Recognition of a universal stress protein by a minibinder

A site that combines nonpolar side chains, charged groups and an open strand edge poses several chemical problems at once. A partner must cover the nonpolar surface, accommodate the charges and supply backbone hydrogen bonds, all from one fold. The target here, a universal stress protein from Pseudonocardia, presents such a site to a 72-residue minibinder. Every structure and binding outcome described below is computed, and none is measured.

Target sequence: MTETRDIRDRVGVLVGVDGSEPSKSALRWAVRYAKAIGETVHAVIAWERPTIFGLEVPVGVDVDFAADALTVLTNTVDATLGPNPEVKIRTSVFEGHPALVLVREARGADILAVGNRGRSTVFAITLGSVSLHCVSHAPCPVVVARKAQE

Starting binder sequence: QSEEEEFREARKEFLEELREAAKKGGGEESIEEAKELFKEYLKFIQKFFDDDVELFKGNWEEYMARMAKRLQ

The binder has three helices and a short strand. Its first two helices meet the target helix bearing Trp29, Arg32, Tyr33, Ala36 and Ile37. Its strand pairs with the target strand running from Val142 to Ala145, and its third helix lies against the target loops around Arg107 and Pro139. Each step makes substitutions in the template, meaning the best binder so far, and is judged against it.

Step 1. Per the model, R8L, R11H and F56Y together probably enhance recognition of the target. In the first helix, Arg8 only grazes target Ala36, whereas Leu8 rests against target Ile37, a suitable nonpolar partner. His11 keeps the Ile37 contact of Arg11 and trades a salt bridge with target Asp110 for a hydrogen bond to target Tyr33. On the strand, Tyr56 preserves the contacts of Phe56 with target Val135, Val142 and Val144. The credit cannot be divided, and all three substitutions enter the template.

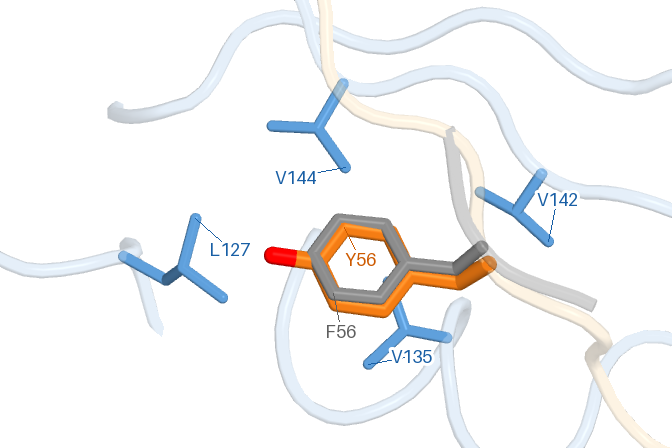
F56Y beside target Leu127, Val135, Val142 and Val144, with the old side chain gray, the new one orange and target residues blue. The close-ups each come from a single predicted structure, whose polar contacts are dashed; only those that persist from model to model count as bonds in the text.

Step 2. The predicted consequence of L55V and Y63V for complex formation is a large loss. Strand residue 55 still touches target Val143. In the third helix, Tyr63 spans target Pro139, Cys140 and Pro141, but valine falls short of Pro141. Proline rings stack well against aromatic rings, so the smaller side chain may cover this loop poorly. The template stands.

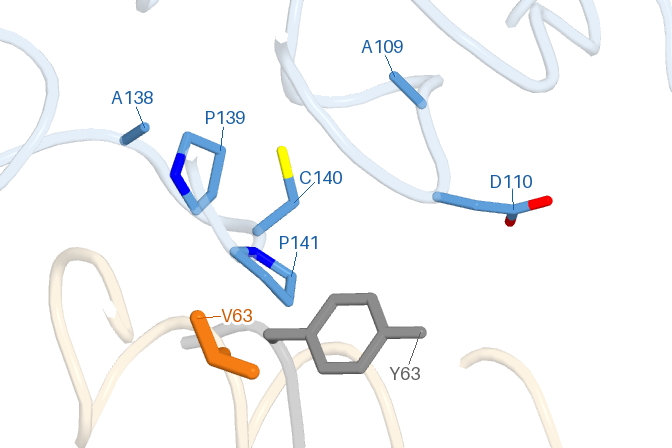
Y63V beside target Pro139, Cys140 and Pro141.

Step 3. Modelled binding with R66V and L71Y worsens, and neither is kept. From the third helix, Arg66 donates hydrogen bonds to the backbone of target Arg107, Ala109 and Pro139. Valine cannot do so and retains only a contact with Arg107, possibly too little compensation. Residue 71, near the binder's end, makes no lasting target contact in either form.

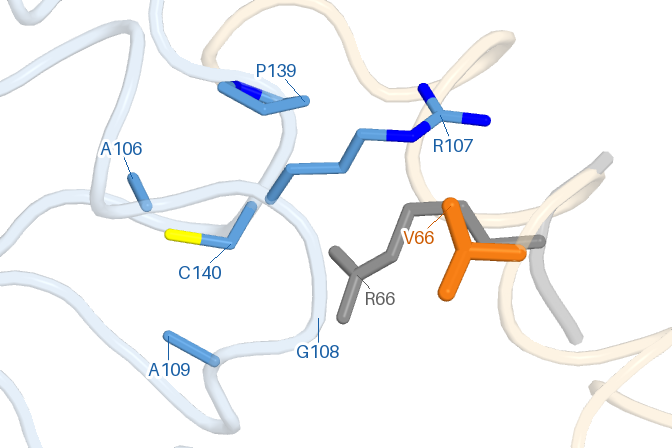
R66V beside target Arg107, Gly108, Ala109 and Pro139.

Step 4. The computed outcome for D50T, Y63L and R70H, relative to the template, is a large loss. Residues 50 and 70 have no persistent hold on the target before or after. Leu63 keeps target Pro139 but gives up Cys140 and Pro141, again suggesting that an aliphatic group is a poor replacement for the tyrosine ring. The set is discarded.

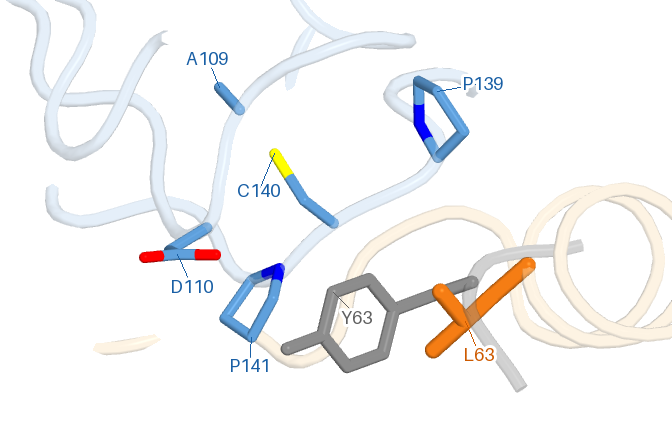
Y63L beside target Pro139, Cys140 and Pro141.

Step 5. With V53I and L55M, predicted association deteriorates sharply, and the template is retained. Both strand residues keep their target partners: Trp29, Val143 and Ala145 for residue 53, and Val143 for residue 55. However, binder Leu42 loses target Pro141 and binder Ile45 loses target Trp29. The longer side chains may disturb the seating of the second helix, although the contacts do not establish this.

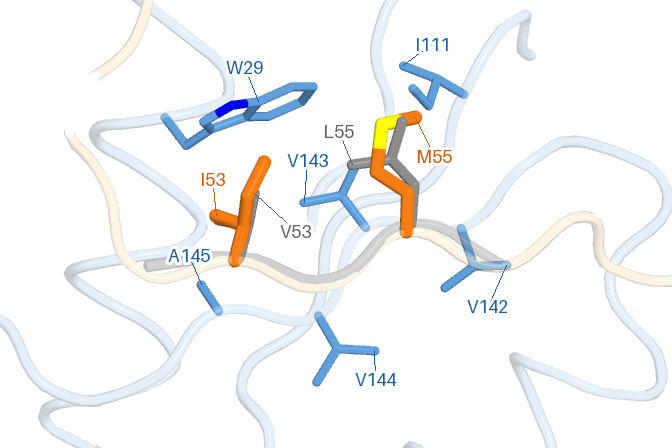
V53I and L55M beside target Trp29, Ile111, Val143 and Ala145.

Step 6. The model indicates that F48L and Q72M probably impair recognition severely, so both are dropped. Residue 48, in the second helix, only brushes target Arg32 as either phenylalanine or leucine, and terminal residue 72 forms no regular contact. Direct contacts explain little here, though the neighboring binder Phe49 loses target Ala36. The ring at 48 may support the local structure.

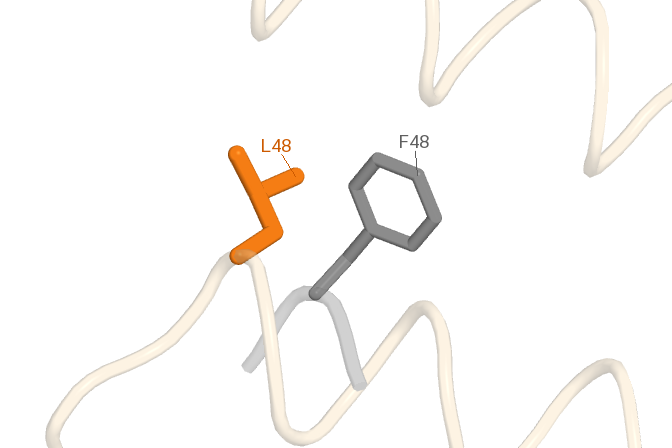
F48L, with no target residue near enough to be drawn.

Step 7. For K57R and Q72M, the expected effect on complex formation is a loss, and neither is adopted. Loop residue 57 stays positive and only skims target Cys140 and Pro141, while Met72 remains unengaged. The contacts offer no explanation. Since Q72M also appears in step 6, the deeper loss there points tentatively to F48L.

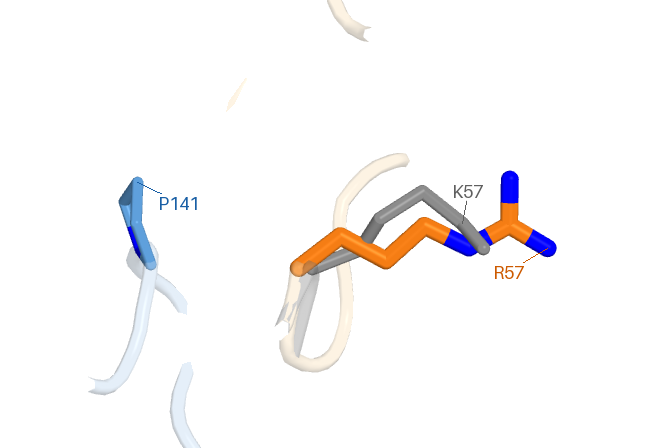
K57R beside target Pro141.

Step 8. Predicted binding with Y41N, G58L and L71Y worsens greatly, and the model finds no reliable arrangement of the complex. In the unchanged template, Tyr41 of the second helix hydrogen-bonds to target Tyr33, and loop residue Gly58 makes a backbone hydrogen bond with target Val135. Asparagine may be too short for the first role, and leucine may constrain the loop, but neither effect is isolated.

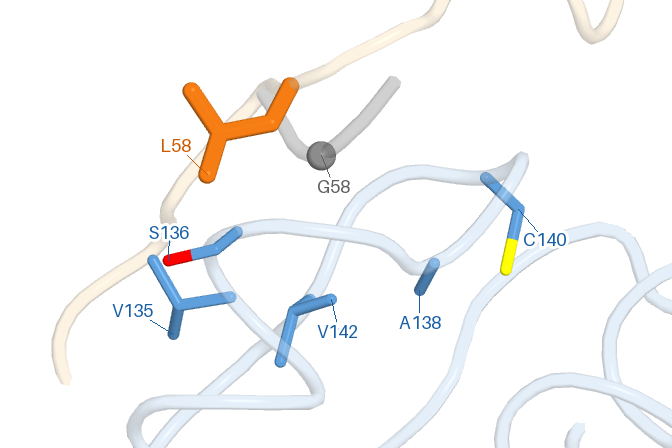
G58L beside target Val135, Ser136 and Ala138.

Step 9. Against the template, the modelled outcome for D52Q, G58W and L71N is a loss. Neutral Gln52 keeps the backbone hydrogen bond of Asp52 with target Arg146 but forfeits the salt bridge. Trp58 lies against target Val135 and Ser136, while the backbone bonds from binder residues 58 and 59 to target Val135 and Ala138 disappear. A bulky group can thus fit here, apparently at a cost to backbone pairing. Residue 71 stays uninvolved, and nothing is carried forward.

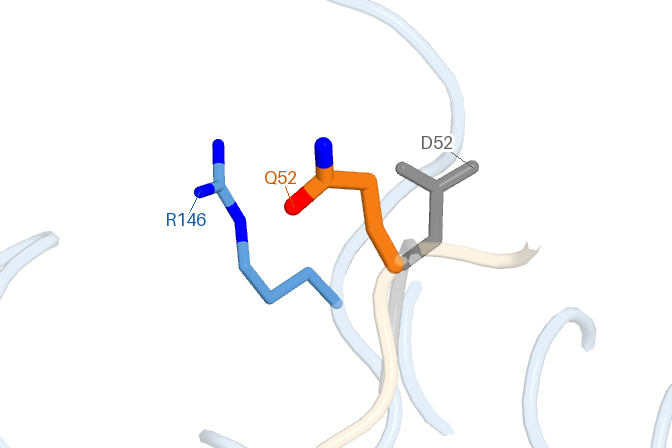
D52Q beside target Arg146.

Step 10. With F7R and L8V, the computed association weakens greatly, and the pair is rejected. In the first helix, Phe7 covers target Ala36 and Ile37, whereas Arg7 finds no stable partner. Val8 touches both target residues, but binder Phe49 loses target Arg32, Tyr33 and Ala36. Replacing a ring with a charge plausibly loosens this largely nonpolar cluster.

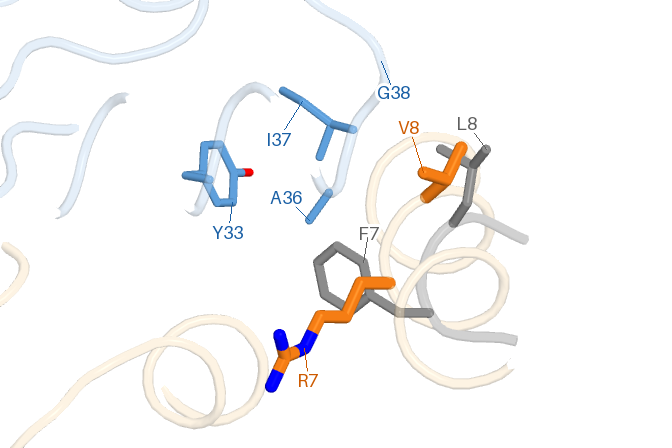
F7R and L8V beside target Tyr33, Ala36 and Ile37.

Step 11. Per the model, L8W, F38M and L55I probably impair recognition greatly. Trp8 adds target Ala36 to the Ile37 contact, while Met38 in the second helix and Ile55 keep target Pro141 and Val143, respectively. Yet binder Phe7 loses Ala36, and binder Ile45 loses target Trp29 and Tyr33. The large indole may gain its contact by displacing its neighbors. The template stays.

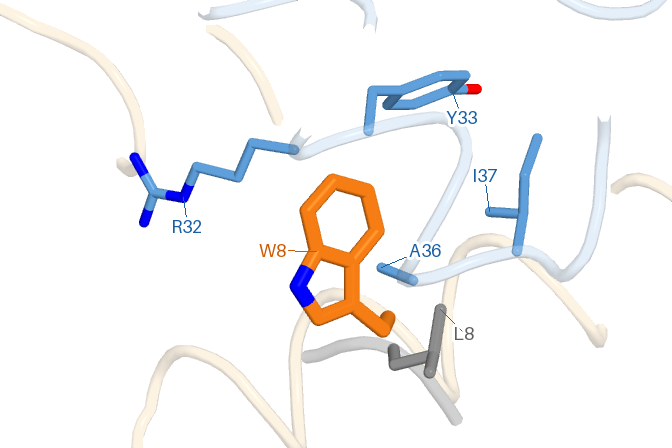
L8W beside target Tyr33, Ala36 and Ile37, with the old binder superposed on the new pose.

Step 12. K57M and R66K make essentially no difference to predicted complex formation, and the template remains. Met57 settles against target Cys140 and Pro141, which Lys57 hardly reaches. Lys66 retains the backbone partners of Arg66 and adds target Ala106, as suits another long, positive donor. The hydrogen bond from binder His11 to target Tyr33 also lapses, suggesting that it is dispensable.

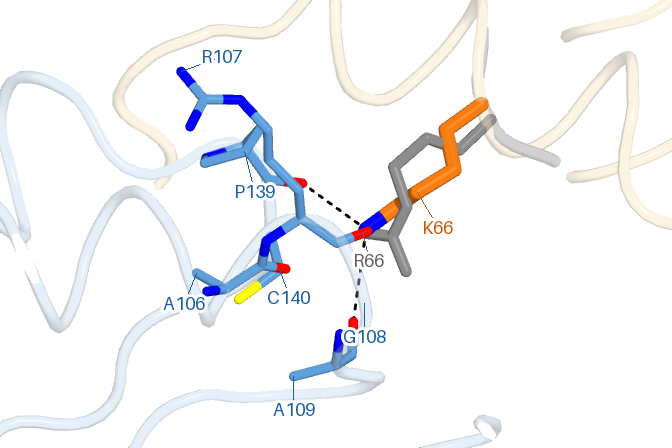
R66K beside target Ala106, Arg107, Ala109 and Pro139.

Step 13. Binding with L42F and D52T is predicted to worsen markedly, and both are set aside. In the second helix, Phe42 keeps the contact of Leu42 with target Pro141. Thr52 loses both the salt bridge and the backbone hydrogen bond with target Arg146, which may fray this end of the strand pairing. The added bulk at 42 could also contribute.

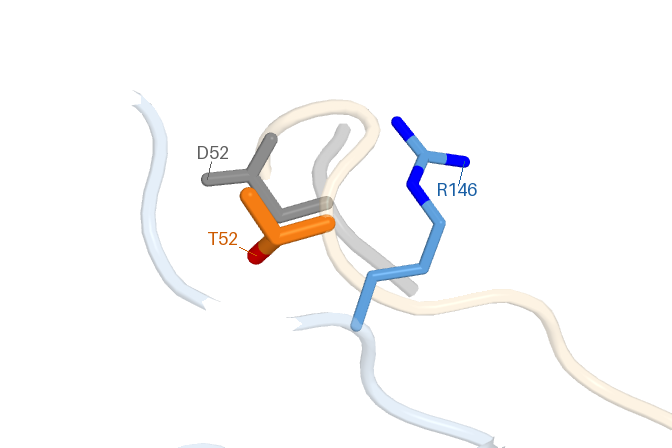
D52T beside target Arg146.

Step 14. The computed outcome for Y41M and V53W is a large loss relative to the template, with no dependable pose to inspect. Methionine cannot reproduce the hydroxyl bond from Tyr41 to target Tyr33. Val53 sits among target Trp29, Val143 and Ala145, where an indole probably lacks room. Either could be responsible, and neither is kept.

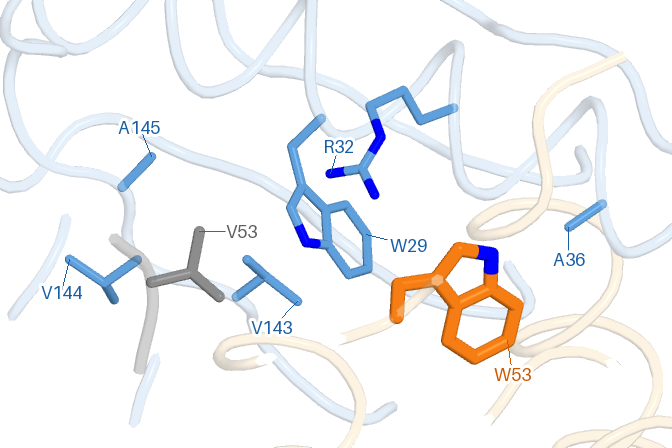
V53W beside target Trp29, Val143 and Ala145, with the variant superposed on the earlier design's pose.

Step 15. With I45L and F49P, modelled association deteriorates greatly, leaving the template in place. In the second helix, Ile45 touches target Trp29 and Tyr33, but leucine keeps only Tyr33. In the following loop, Phe49 covers target Trp29, Arg32, Tyr33 and Ala36, whereas proline merely grazes Arg32. Proline's short reach and restricted backbone probably suit this position poorly.

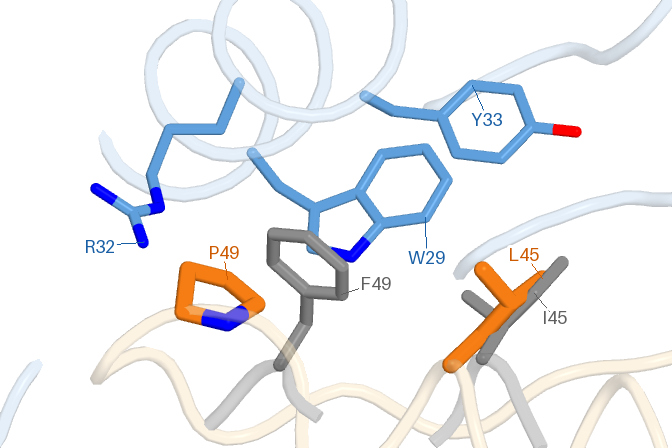
F49P and I45L beside target Trp29, Arg32 and Tyr33, with the old binder superposed on the new pose.

Step 16. The model suggests that I45Y, E54L and E62Q severely impair recognition, and none is adopted. Tyr45, like Leu45, touches target Tyr33 but misses Trp29. Strand residue Leu54 preserves the backbone bond of Glu54 with target Val144. In the third helix, Gln62 stays against target Pro139 but lacks the charge for the salt bridge with target Arg107. Both altered shape and lost charge may matter.

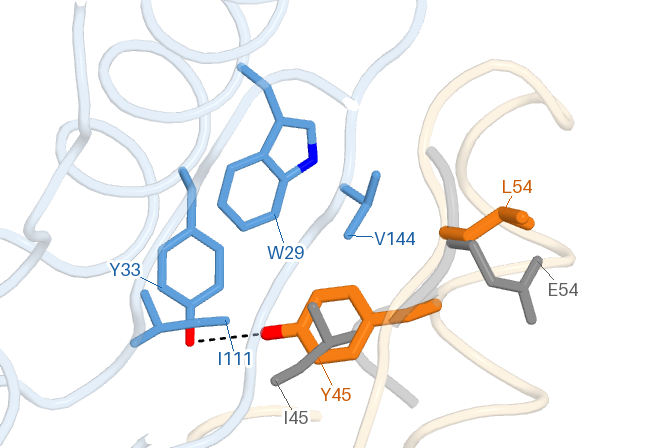
I45Y and E54L beside target Trp29, Tyr33, Ile111 and Val144.

Step 17. The predicted consequence of Y56E and G58A is a large loss in complex formation, so the template stands. Tyr56 lies on target Val135 and Val144 and bonds through its backbone to target Val142. Glu56 retains only a glancing contact with Val135, while Ala58 keeps glycine's backbone bond to that residue. A carboxylate facing valines is the likelier cause, since burying it there would be costly.

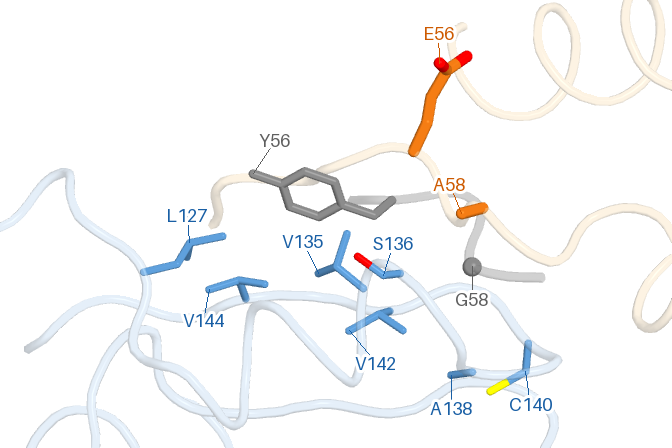
Y56E and G58A beside target Leu127, Val135, Val142 and Val144.

Step 18. Predicted binding with F49M and R66I improves. Flexible Met49 keeps target Trp29 and reaches Val143, giving up Arg32, Tyr33 and Ala36. Nearby, binder Phe48 gains Trp29, and binder Ile45 exchanges Trp29 for target Pro141. Ile66 abandons arginine's hydrogen bonds but rests against target Arg107 and Pro139, the latter a contact that Val66 lacks in step 3. Nonpolar contact may therefore replace those bonds, although the gain could come from Met49. Both substitutions enter the template.

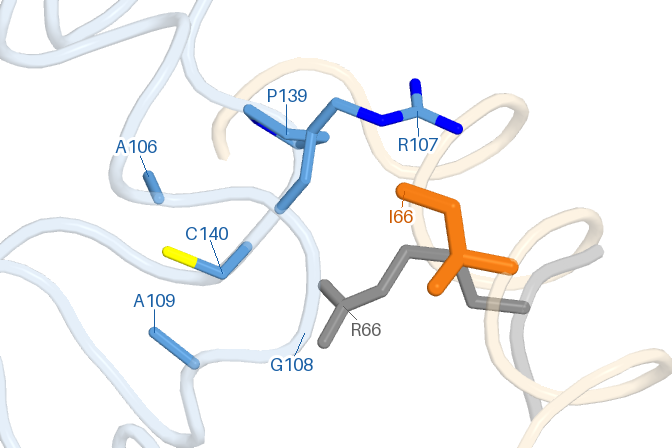
R66I beside target Arg107, Gly108, Ala109 and Pro139.

Step 19. Compared with the new template, the modelled outcome for G58F, E62V and Y63D is a large loss, and no credible pose emerges. The substitutions replace the glycine that bonds to target Val135, the acid paired with target Arg107 and the ring covering target Pro139 to Pro141. Any of these could undermine the complex, and none is retained.

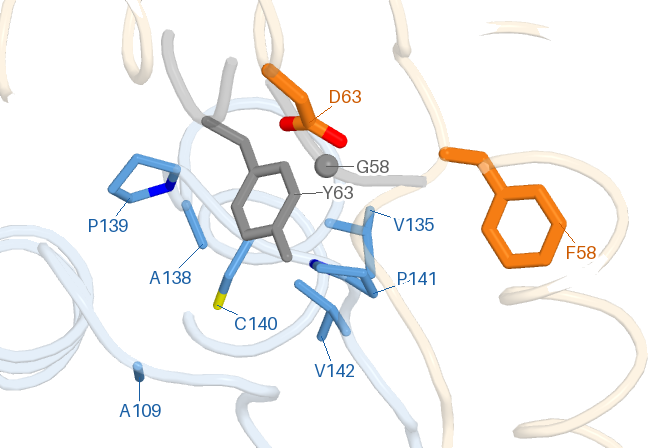
G58F and Y63D beside target Val135, Pro139, Cys140 and Pro141, with the variant superposed on the earlier design's pose.

The best design overall is that of step 18, carrying R8L, R11H, F49M, F56Y and R66I. It is predicted to bind far better than the starting binder, and its interface is modelled with confidence.

Final binder sequence: QSEEEEFLEAHKEFLEELREAAKKGGGEESIEEAKELFKEYLKFIQKFMDDDVELYKGNWEEYMAIMAKRLQ

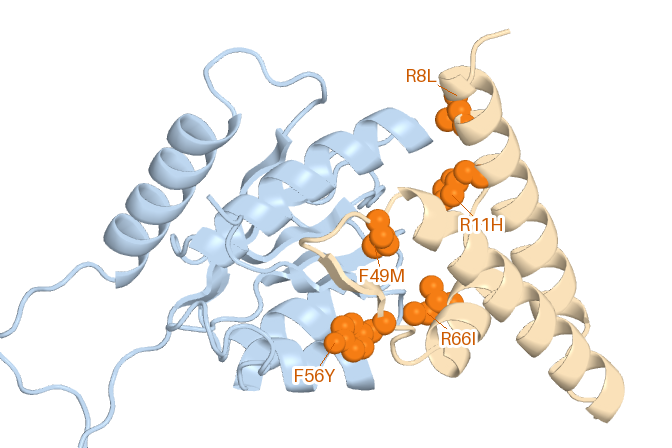
The final complex, with the target pale blue, the binder pale orange and side chains that differ from the start as orange spheres.

The predictions favor a binder that pairs its backbone with the target strand and covers the nonpolar surface on both sides. Because substitutions come in groups, each positional preference is an inference. Binder residues 52, 54 and 56 bond to the backbone of target Arg146, Val144 and Val142, and residues 58 and 59 continue the pairing at Val135 and Ala138. This stretch appears to want aspartate at 52, compact valine at 53, leucine at 55, an aromatic ring at 56 and glycine at 58.

Against the target helix, the predictions favor nonpolar Phe7 and Leu8, with His11 beside them, and Ile45, Phe48 and Met49 around target Trp29 and Tyr33. Binder Tyr41 is best left alone, as both variants that replace it lack a reliable pose. At the target loops, the favored arrangement has binder Phe38 and Leu42 on Pro141, Glu62 opposite Arg107, the ring of Tyr63 across Pro139 to Pro141, and Ile66 on Arg107 and Pro139, although arginine or lysine also appears workable at 66.

The predictions disfavor charges on the nonpolar patches at binder positions 7 and 56, added bulk at 8, 53 and 58, proline at 49, removal of the ring at 48 or 63, and neutralization of the acids at 52 and 62.